The target is a four-helix bundle protein. The site is a helical surface with adjoining loops, where charged side chains surround a few hydrophobic ones.

Target: MKSFRDLNIWKNAIKLVKLIYEITQTFPNSEIYGLTSQIRRAAVSVPSNIAEGHIRRHTAEFKQFLFIALGSLAELETQITISNELGYVNKDSKETVIQTIVVLSKQIRSLISKLTPNPQPLTPKI

Starting nanobody: EVQLVESGGGLVQAGGSLRLSCAASGSVTNIAAKGWYRQAPGKQRVVVASIFSGGDTMYSNSVKGRFTISRDNAKNTVYLQMNSLKPEDTAVYYCWLIRVSGIAYWGQGTQVTVSS

The two are predicted to dock like this:
Amino acid sequence: MKSFRDLNIWKNAIKLVKLIYEITQTFPNSEIYGLTSQIRRAAVSVPSNIAEGHIRRHTAEFKQFLFIALGSLAELETQITISNELGYVNKDSKETVIQTIVVLSKQIRSLISKLTPNPQPLTPKI
Amino acid sequence: EVQLVESGGGLVQAGGSLRLSCAASGSVTNIAAKGWYRQAPGKQRVVVASIFSGGDTMYSNSVKGRFTISRDNAKNTVYLQMNSLKPEDTAVYYCWLIRVSGIAYWGQGTQVTVSS
């Protein structure tokens, strides 16, 4: 049985957490219990949910936790955008960090696709 | 101030290789991450490779296994070794770095053209 520690998405999520902690070190002290805390919590949730889902016995549970991790990545993207609007990170940093999030999101979605038996194409209902 | 200068681009046949270099000058301290993004004509910029402060790397799915990012901290230089090049890799390649302060810098770009 492979450990979640062998998953590239888990390893990459840990790298993203480190990046987020490093770039938020210079946020104003007034944000310690505000945006800084919230953004770090969202970042940590990504690898945490990947690991928890992998430990579960059923593929459907693993997939559900991977969707929760994607939700945490969307929250993180929102918080990086807010950080730029408040002047805590510049435009180039916001774009670079968001594109790093996009790389990880695509990797997670690729795994979800492999876990979905008999997937159907998305067809909007009229 | 940090200035980034890319080099090593050019024209190459499909299946070929190129090595891009990015030299950083100015005050290059407290770097959280470095990397490369590319922009093809009419498309958005996308990050293709990153190297983090601890030396760990991350690649987009489109280049993983073909591209290798590395660095030489003594020369303040980051590299992108591009192997098994495809026409889809045709783009302007920009290096970037991001400081712990949350300030990022981008280079001017170098053209890579892969002919079939």
């Amino acid at each position: 049985m492979k450990s979640f520690r062998d998953l590239n998405i888990w390893k990459n999520a840990i790298k993203l957490v480190k990046l987020i902690y490093e770039i938020t070190q210079t946020f104003p002290n007034s944000e310690i219990y505000g945006l800084t805390s919230q953004i770090r919590r969202a970042a940590v949730s990504v690898p945490s949910n990947i690991a928890e889902g992998h430990i579960r016995r059923h593929t459907a549970e693993f997939k559900q936790f991977l969707f929760i991790a994607l939700g945490s990545l969307a929250e993180l993207e929102t918080q990086i955008t807010i950080s730029n609007e408040l002047g805590y990170v510049n435009k180039d940093s916001k774009e670079t960090v968001i594109q790093t999030i996009v790389v990880l999101s695509k990797q997670i979605r690729s795994l979800i696709s492999k876990l979905t038996p008999n997937p159907q194409p998305l067809t909007p209902k009229i | 101030e940090v200035q980034l200068v890319e080099s090593g681009g050019g024209l190459v046949q499909a299946g070929g290789s190129l090595r891009l270099s990015c030299a950083a000058s100015g005050s290059v301290t407290n770097i959280a991450a470095k990397g490369w993004y590319r922009q093809a004509p009419g498309k958005q910029r996308v990050v293709v490779a990153s190297i983090f402060s601890g030396g760990d790397t991350m690649y987009s799915n489109s280049v993983k296994g073909r591209f290798t990012i590395s660095r030489d901290n003594a020369k303040n230089t980051v590299y992108l070794q591009m192997n098994s090049l495809k026409p889809e890799d045709t783009a302007v390649y920009y290096c970037w770095l991001i400081r712990v302060s949350g300030i990022a810098y981008w280079g001017q770009g170098t053209q890579v053209t892969v002919s079939s």

Structures and binding outcomes alike are computed here, not measured. Numbering is sequential along each chain, not an antibody scheme. Substitutions are always in the binder, and the baseline is the best design so far.

## Round 1

Met58Asp + Ile98Tyr + Gly102Leu + Ile103Tyr spans CDR2 and CDR3. Met58 packs against target Asn12, Thr100 and Val103, and Ile98 grazes target Ile23. Gly102's backbone hydrogen-bonds to target Ser93, and Ile103 rests on target Asn90. Predicted binding worsens sharply. No reliable pose emerges, perhaps because charge replaces nonpolar packing while CDR3 gains bulk.

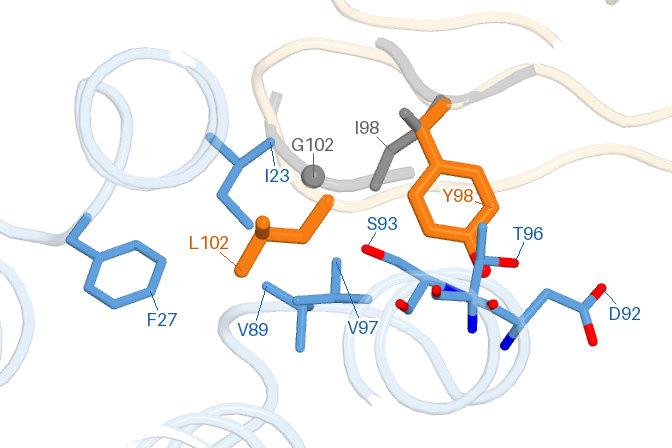
Ile98Tyr + Gly102Leu overlaid on the baseline pose near target Ile23, Val89 and Ser93, with old side chains gray, new ones orange and target residues blue. Here and below, any dashes link polar atoms that lie close in one sampled model; only those that persist from model to model count as bonds in the text.

## Round 2

In Lys34Met + Ser53Arg + Ile98Leu + Ser101Asn, Lys34 has no steady contact and Ile98 only a marginal one. Ser53 hydrogen-bonds to target Lys18 and Glu22, and Ser101's backbone to target Thr26. The variant is predicted to associate more readily and becomes the baseline.

Arg53 forms a salt bridge with target Glu22, Leu98 packs against target Ile23 and Ser93, and Gly102 gains a backbone-to-backbone hydrogen bond with target Asn90. Met34 makes no steady contact, and Asn101 only brushes the target. Charge pairing and a better-fitting leucine plausibly help, though neither is isolated.

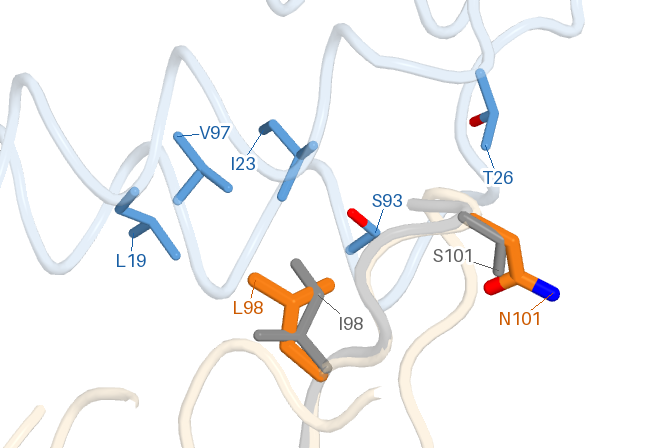
Ile98Leu + Ser101Asn near target Leu19, Ile23, Thr26 and Ser93.

## Round 3

Phe52Tyr + Asp56Arg alters CDR2. Phe52 lies against target Lys15 and Leu19, while Asp56 touches target Lys15 and salt-bridges target Lys18. The pair likely makes a much looser binder. Its placement is uncertain, but arginine could repel both lysines.

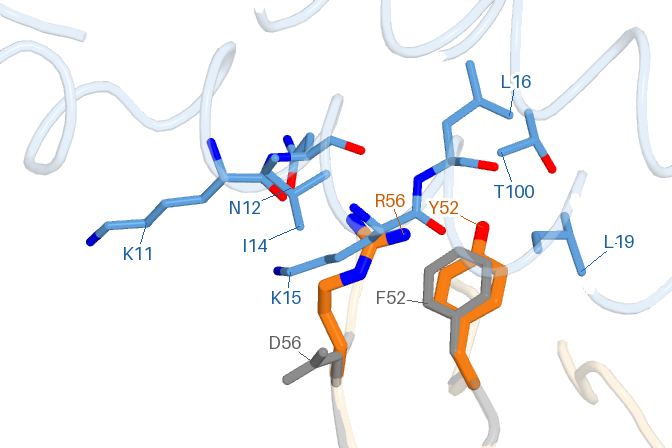
Phe52Tyr + Asp56Arg overlaid on the baseline pose near target Lys15 and Leu19.

## Round 4

Arg99Val + Val100Ser + Asn101Arg + Gly102Thr rewrites the middle of CDR3. Arg99 and Asn101 touch lightly, Val100 packs against target Glu22, and Gly102 bonds to target Asn90 and Ser93. Computed binding falls steeply, with no dependable pose. Branched threonine may distort a turn that glycine allows.

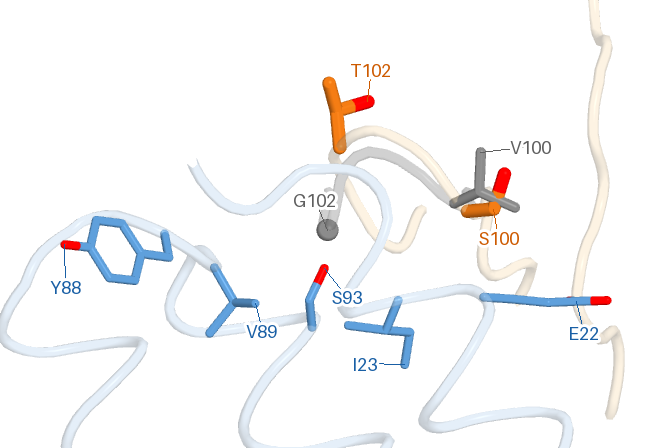
Gly102Thr + Val100Ser near target Glu22, Val89 and Ser93.

## Round 5

Arg53Lys + Asp56Thr + Asn101Asp + Gly102Ser changes the partners of target Glu22 and Lys18, a light contact with target Thr26, and the glycine beside target Asn90. Modelled association is far weaker, and the pose is unresolved. Lysine keeps its charge, but threonine cannot replace aspartate's salt bridge, which may contribute.

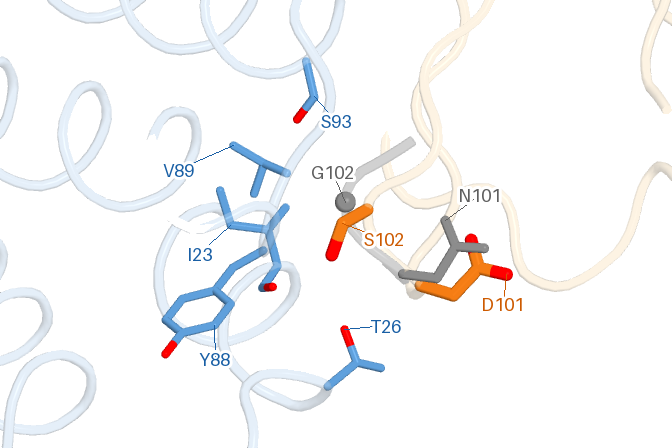
Gly102Ser + Asn101Asp overlaid on the baseline pose near target Thr26, Tyr88 and Ser93.

## Round 6

In Ser50Trp + Thr57Pro + Ile103Met + Ala104Ser, Ser50 skims target Thr100 and Thr57's backbone bonds to target Lys15. Ile103 and Ala104 meet target Asn90, with Ala104 also against target Asp92 and Ser93. A much looser binder is expected, without a settled pose. Tryptophan may crowd the interface, and proline may bend CDR2.

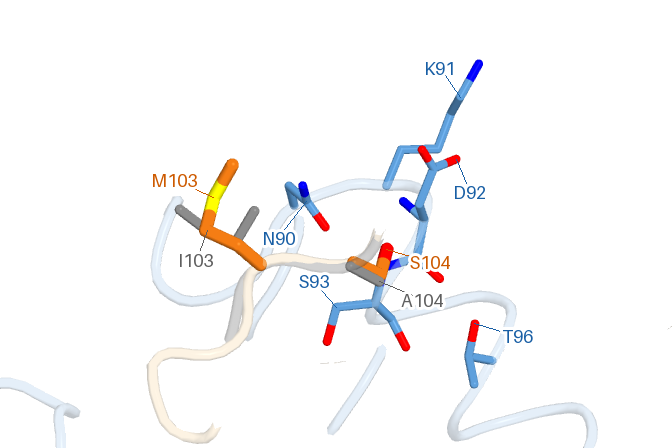
Ala104Ser + Ile103Met overlaid on the baseline pose near target Asn90, Asp92 and Ser93.

## Round 7

Leu98Glu + Ala104Gly replaces residues packed against target Ile23 and Asp92, respectively. Predicted binding drops heavily, and no clear pose remains. Glutamate probably suits this hydrophobic patch poorly, while glycine removes a packing methyl group.

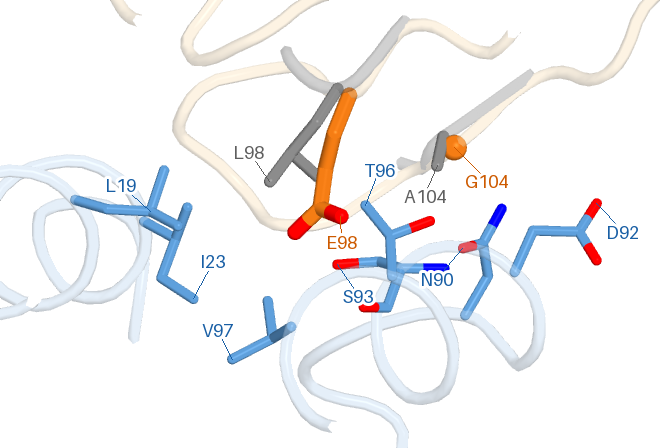
Leu98Glu + Ala104Gly overlaid on the baseline pose near target Ile23, Asp92 and Val97.

## Round 8

In Ala32Asp + Tyr59Phe, Ala32 of CDR1 grazes target Leu19, Glu22 and Ile23, and Tyr59's backbone bonds to target Gln107. The variant is predicted to associate far less readily. Although its pose is uncertain, aspartate would face both a like charge and nonpolar neighbours.

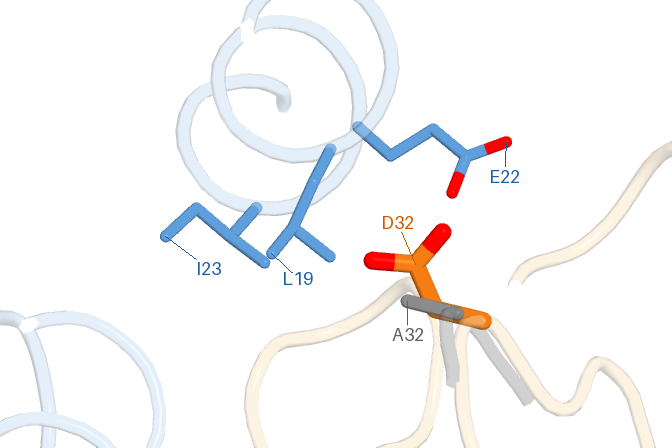
Ala32Asp overlaid on the baseline pose near target Leu19, Glu22 and Ile23.

## Round 9

Phe52Ile + Thr57Ala + Leu98Ala + Arg99Met changes two residues meeting target Lys15 and two meeting target Ile23. The set likely loosens binding greatly. No trustworthy pose results, possibly because smaller side chains at 52 and 98 leave hydrophobic surface uncovered.

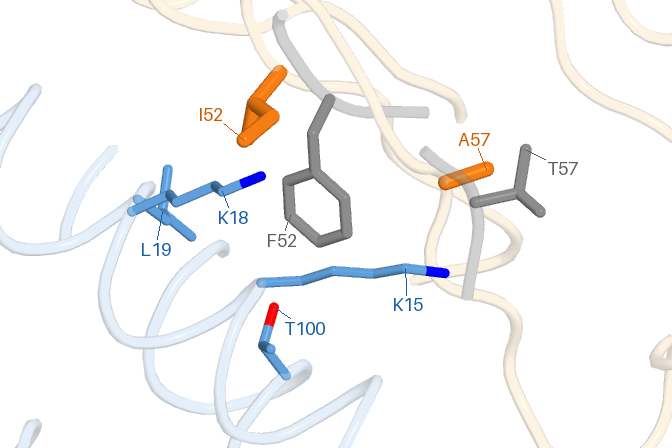
Phe52Ile + Thr57Ala near target Lys15, Lys18 and Leu19.

## Round 10

Arg53Gly + Tyr59Gly alters the salt-bridge partner of target Glu22 and the backbone partner of target Gln107. Computed binding worsens greatly, leaving the pose undefined. Two glycines may make CDR2 too flexible, besides removing the charge pair.

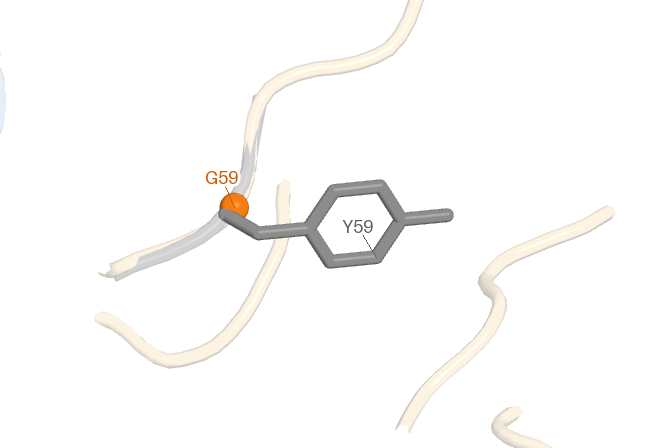
Tyr59Gly, with no target residue close enough to draw.

## Round 11

In Arg53Asn + Leu98Ile + Gly102His + Ala104Val, Arg53 pairs with target Glu22, Leu98 covers target Ile23, and the other two bond to target Asn90. Predicted association is much poorer, with no credible pose. Ile98 is tolerated in the starting design, so crowding at 102 and 104 seems likelier.

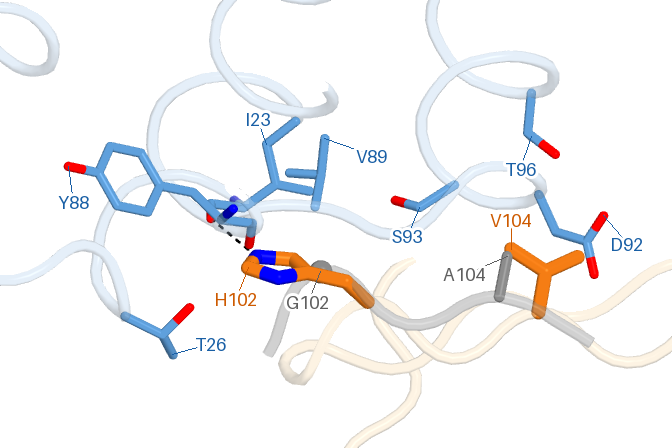
Gly102His + Ala104Val near target Val89, Asp92 and Ser93.

## Round 12

Tyr59Phe + Gly102Asp changes residues whose backbones bond to target Gln107, Asn90 and Ser93. The expected result is a far looser binder lacking a definite pose. Aspartate may not fit the glycine's place, although Tyr59Phe also features in round 8's loss.

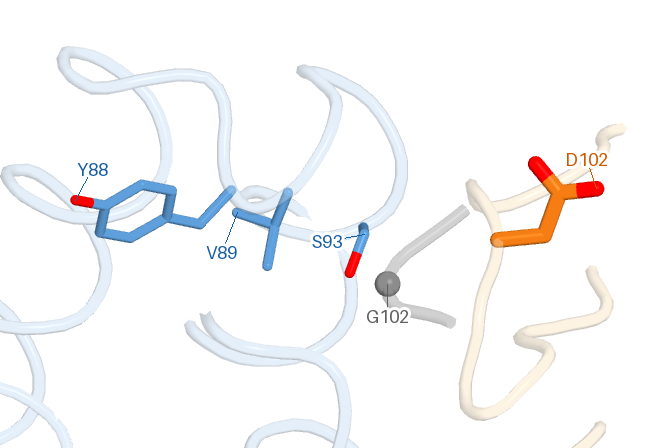
Gly102Asp overlaid on the baseline pose near target Tyr88, Val89 and Ser93.

## Round 13

In Asn30Gly + Arg99Lys, Asn30 of CDR1 has no steady contact, and Arg99 brushes target Ile23. Predicted binding improves, and this variant becomes the baseline.

Gly30 stays off the target and Lys99 still only grazes it, so their contacts do not explain the gain. Elsewhere, Leu98 now reaches target Leu19 and Val100's backbone bonds to target Thr26, while the salt bridges of Arg53 and Asp56 no longer appear. The loops may settle differently.

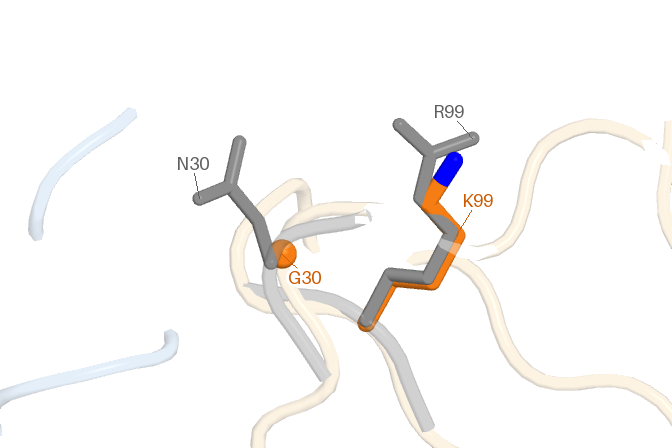
Arg99Lys + Asn30Gly, with no target residue close enough to draw.

## Round 14

Phe52Tyr + Thr57Val + Gly102Asn + Ile103Gly alters two contacts with target Lys15 and two with target Asn90. The variant is modelled to associate much less readily, with no firm pose. Tyrosine's hydroxyl may be unwelcome near target Leu19, and moving the glycine could reshape CDR3.

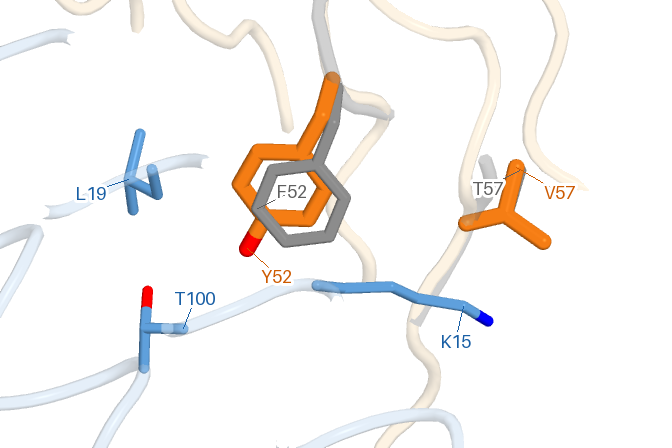
Phe52Tyr + Thr57Val overlaid on the baseline pose near target Lys15, Leu19 and Thr100.

## Round 15

In Val100Trp + Ile103Asn, Val100 meets target Glu22 and Thr26, and Ile103 leans on target Asn90. These substitutions likely give a much looser binder. The pose is unreliable, but both positions may prefer their original branched, nonpolar shapes.

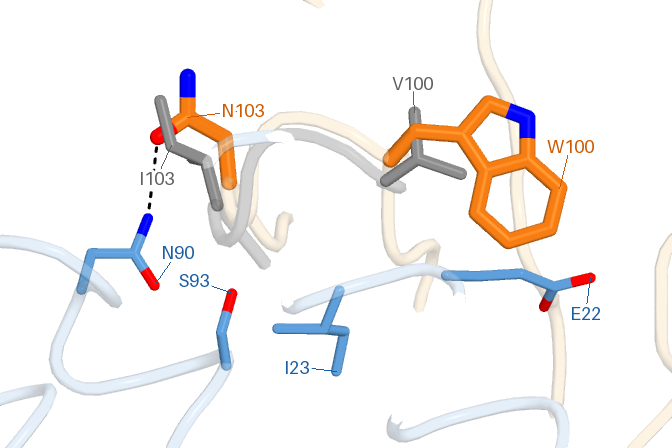
Val100Trp + Ile103Asn near target Glu22, Ile23 and Asn90.

## Round 16

In Asp56Ile + Thr57Ile + Leu98Phe + Gly102Ser, the first two residues contact target Lys15, Leu98 covers target Leu19 and Ile23, and Gly102 bonds to target Asn90. Predicted binding declines sharply, without a convincing pose. Phenylalanine may overfill the space leucine fits, and isoleucines strip polarity from beside the lysine.

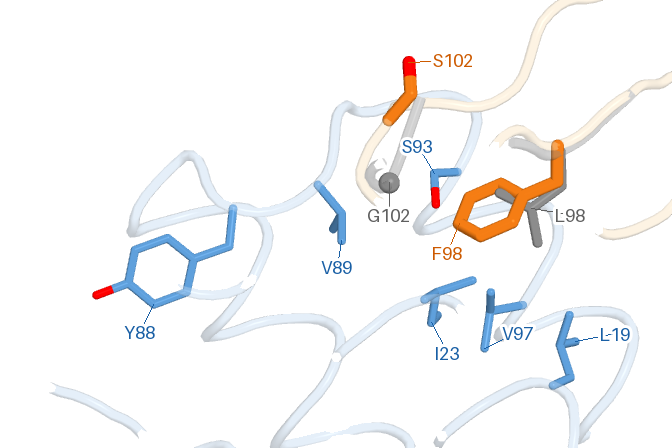
Leu98Phe + Gly102Ser overlaid on the baseline pose near target Leu19, Ile23 and Ser93.

## Round 17

Ser50Thr + Phe52Ile + Arg53Trp + Tyr59Leu stays within CDR2. Ser50 has no steady contact, while the others meet target Leu19, Glu22 and Gln107, respectively. Computed association is far weaker and the placement unclear. Losing both the flat ring at 52 and the polarity at 53 could be responsible.

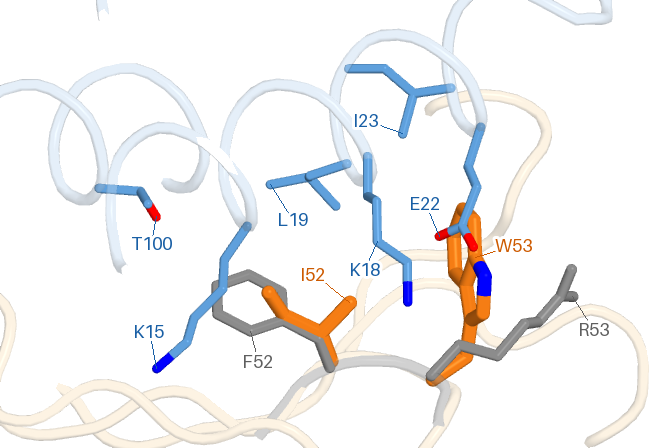
Arg53Trp + Phe52Ile overlaid on the baseline pose near target Lys18, Leu19 and Glu22.

## Round 18

Thr57Ile + Gly102Asn replaces the backbone partners of target Lys15 and of target Asn90 and Ser93. The pair likely loosens binding greatly, and no secure pose appears. Every variant replacing Gly102 fares badly, suggesting little room there, though none changes it alone.

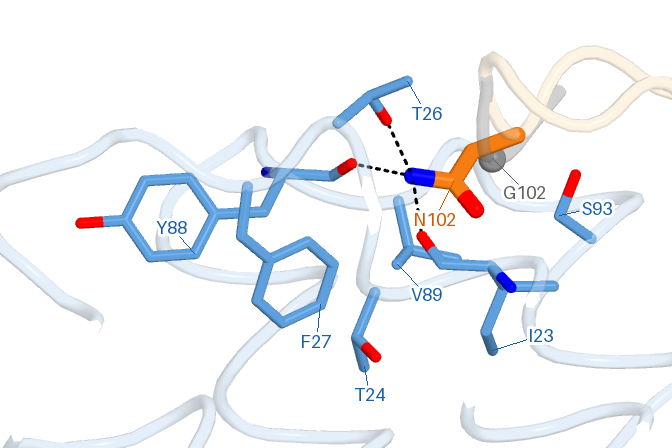
Gly102Asn near target Thr26, Tyr88, Val89 and Ser93.

## What the target wants

The best design comes from round 13 and carries Asn30Gly + Lys34Met + Ser53Arg + Ile98Leu + Arg99Lys + Ser101Asn. Its predicted binding is far better than the start's, with moderate confidence in the interface.

Final nanobody: EVQLVESGGGLVQAGGSLRLSCAASGSVTGIAAMGWYRQAPGKQRVVVASIFRGGDTMYSNSVKGRFTISRDNAKNTVYLQMNSLKPEDTAVYYCWLLKVNGIAYWGQGTQVTVSS

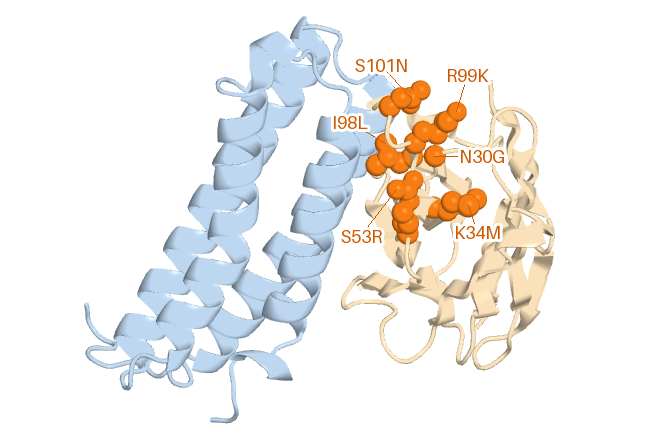
The final complex, with the target pale blue, the binder pale orange and side chains differing from the start as orange spheres.

The predictions favor nonpolar cover of target Leu19 and Ile23 by Phe52 and Leu98, and of target Thr100 and Val103 by Met58. They favor Arg53 and Val100 beside target Glu22, and Asp56 beside target Lys15. In CDR3, Gly102, Ile103 and a small Ala104 fit around target Asn90 and Ser93. Backbone bonds from Thr57 and Tyr59, packing by Val47, Trp96 and Trp106, and a salt bridge from framework Arg45 to target Glu95 complete the interface.

The models argue against any side chain at 102, aromatic bulk or charge at 98, acid at 32 or 58, and positive charge at 56. Because substitutions always come in groups, each of these preferences is an inference.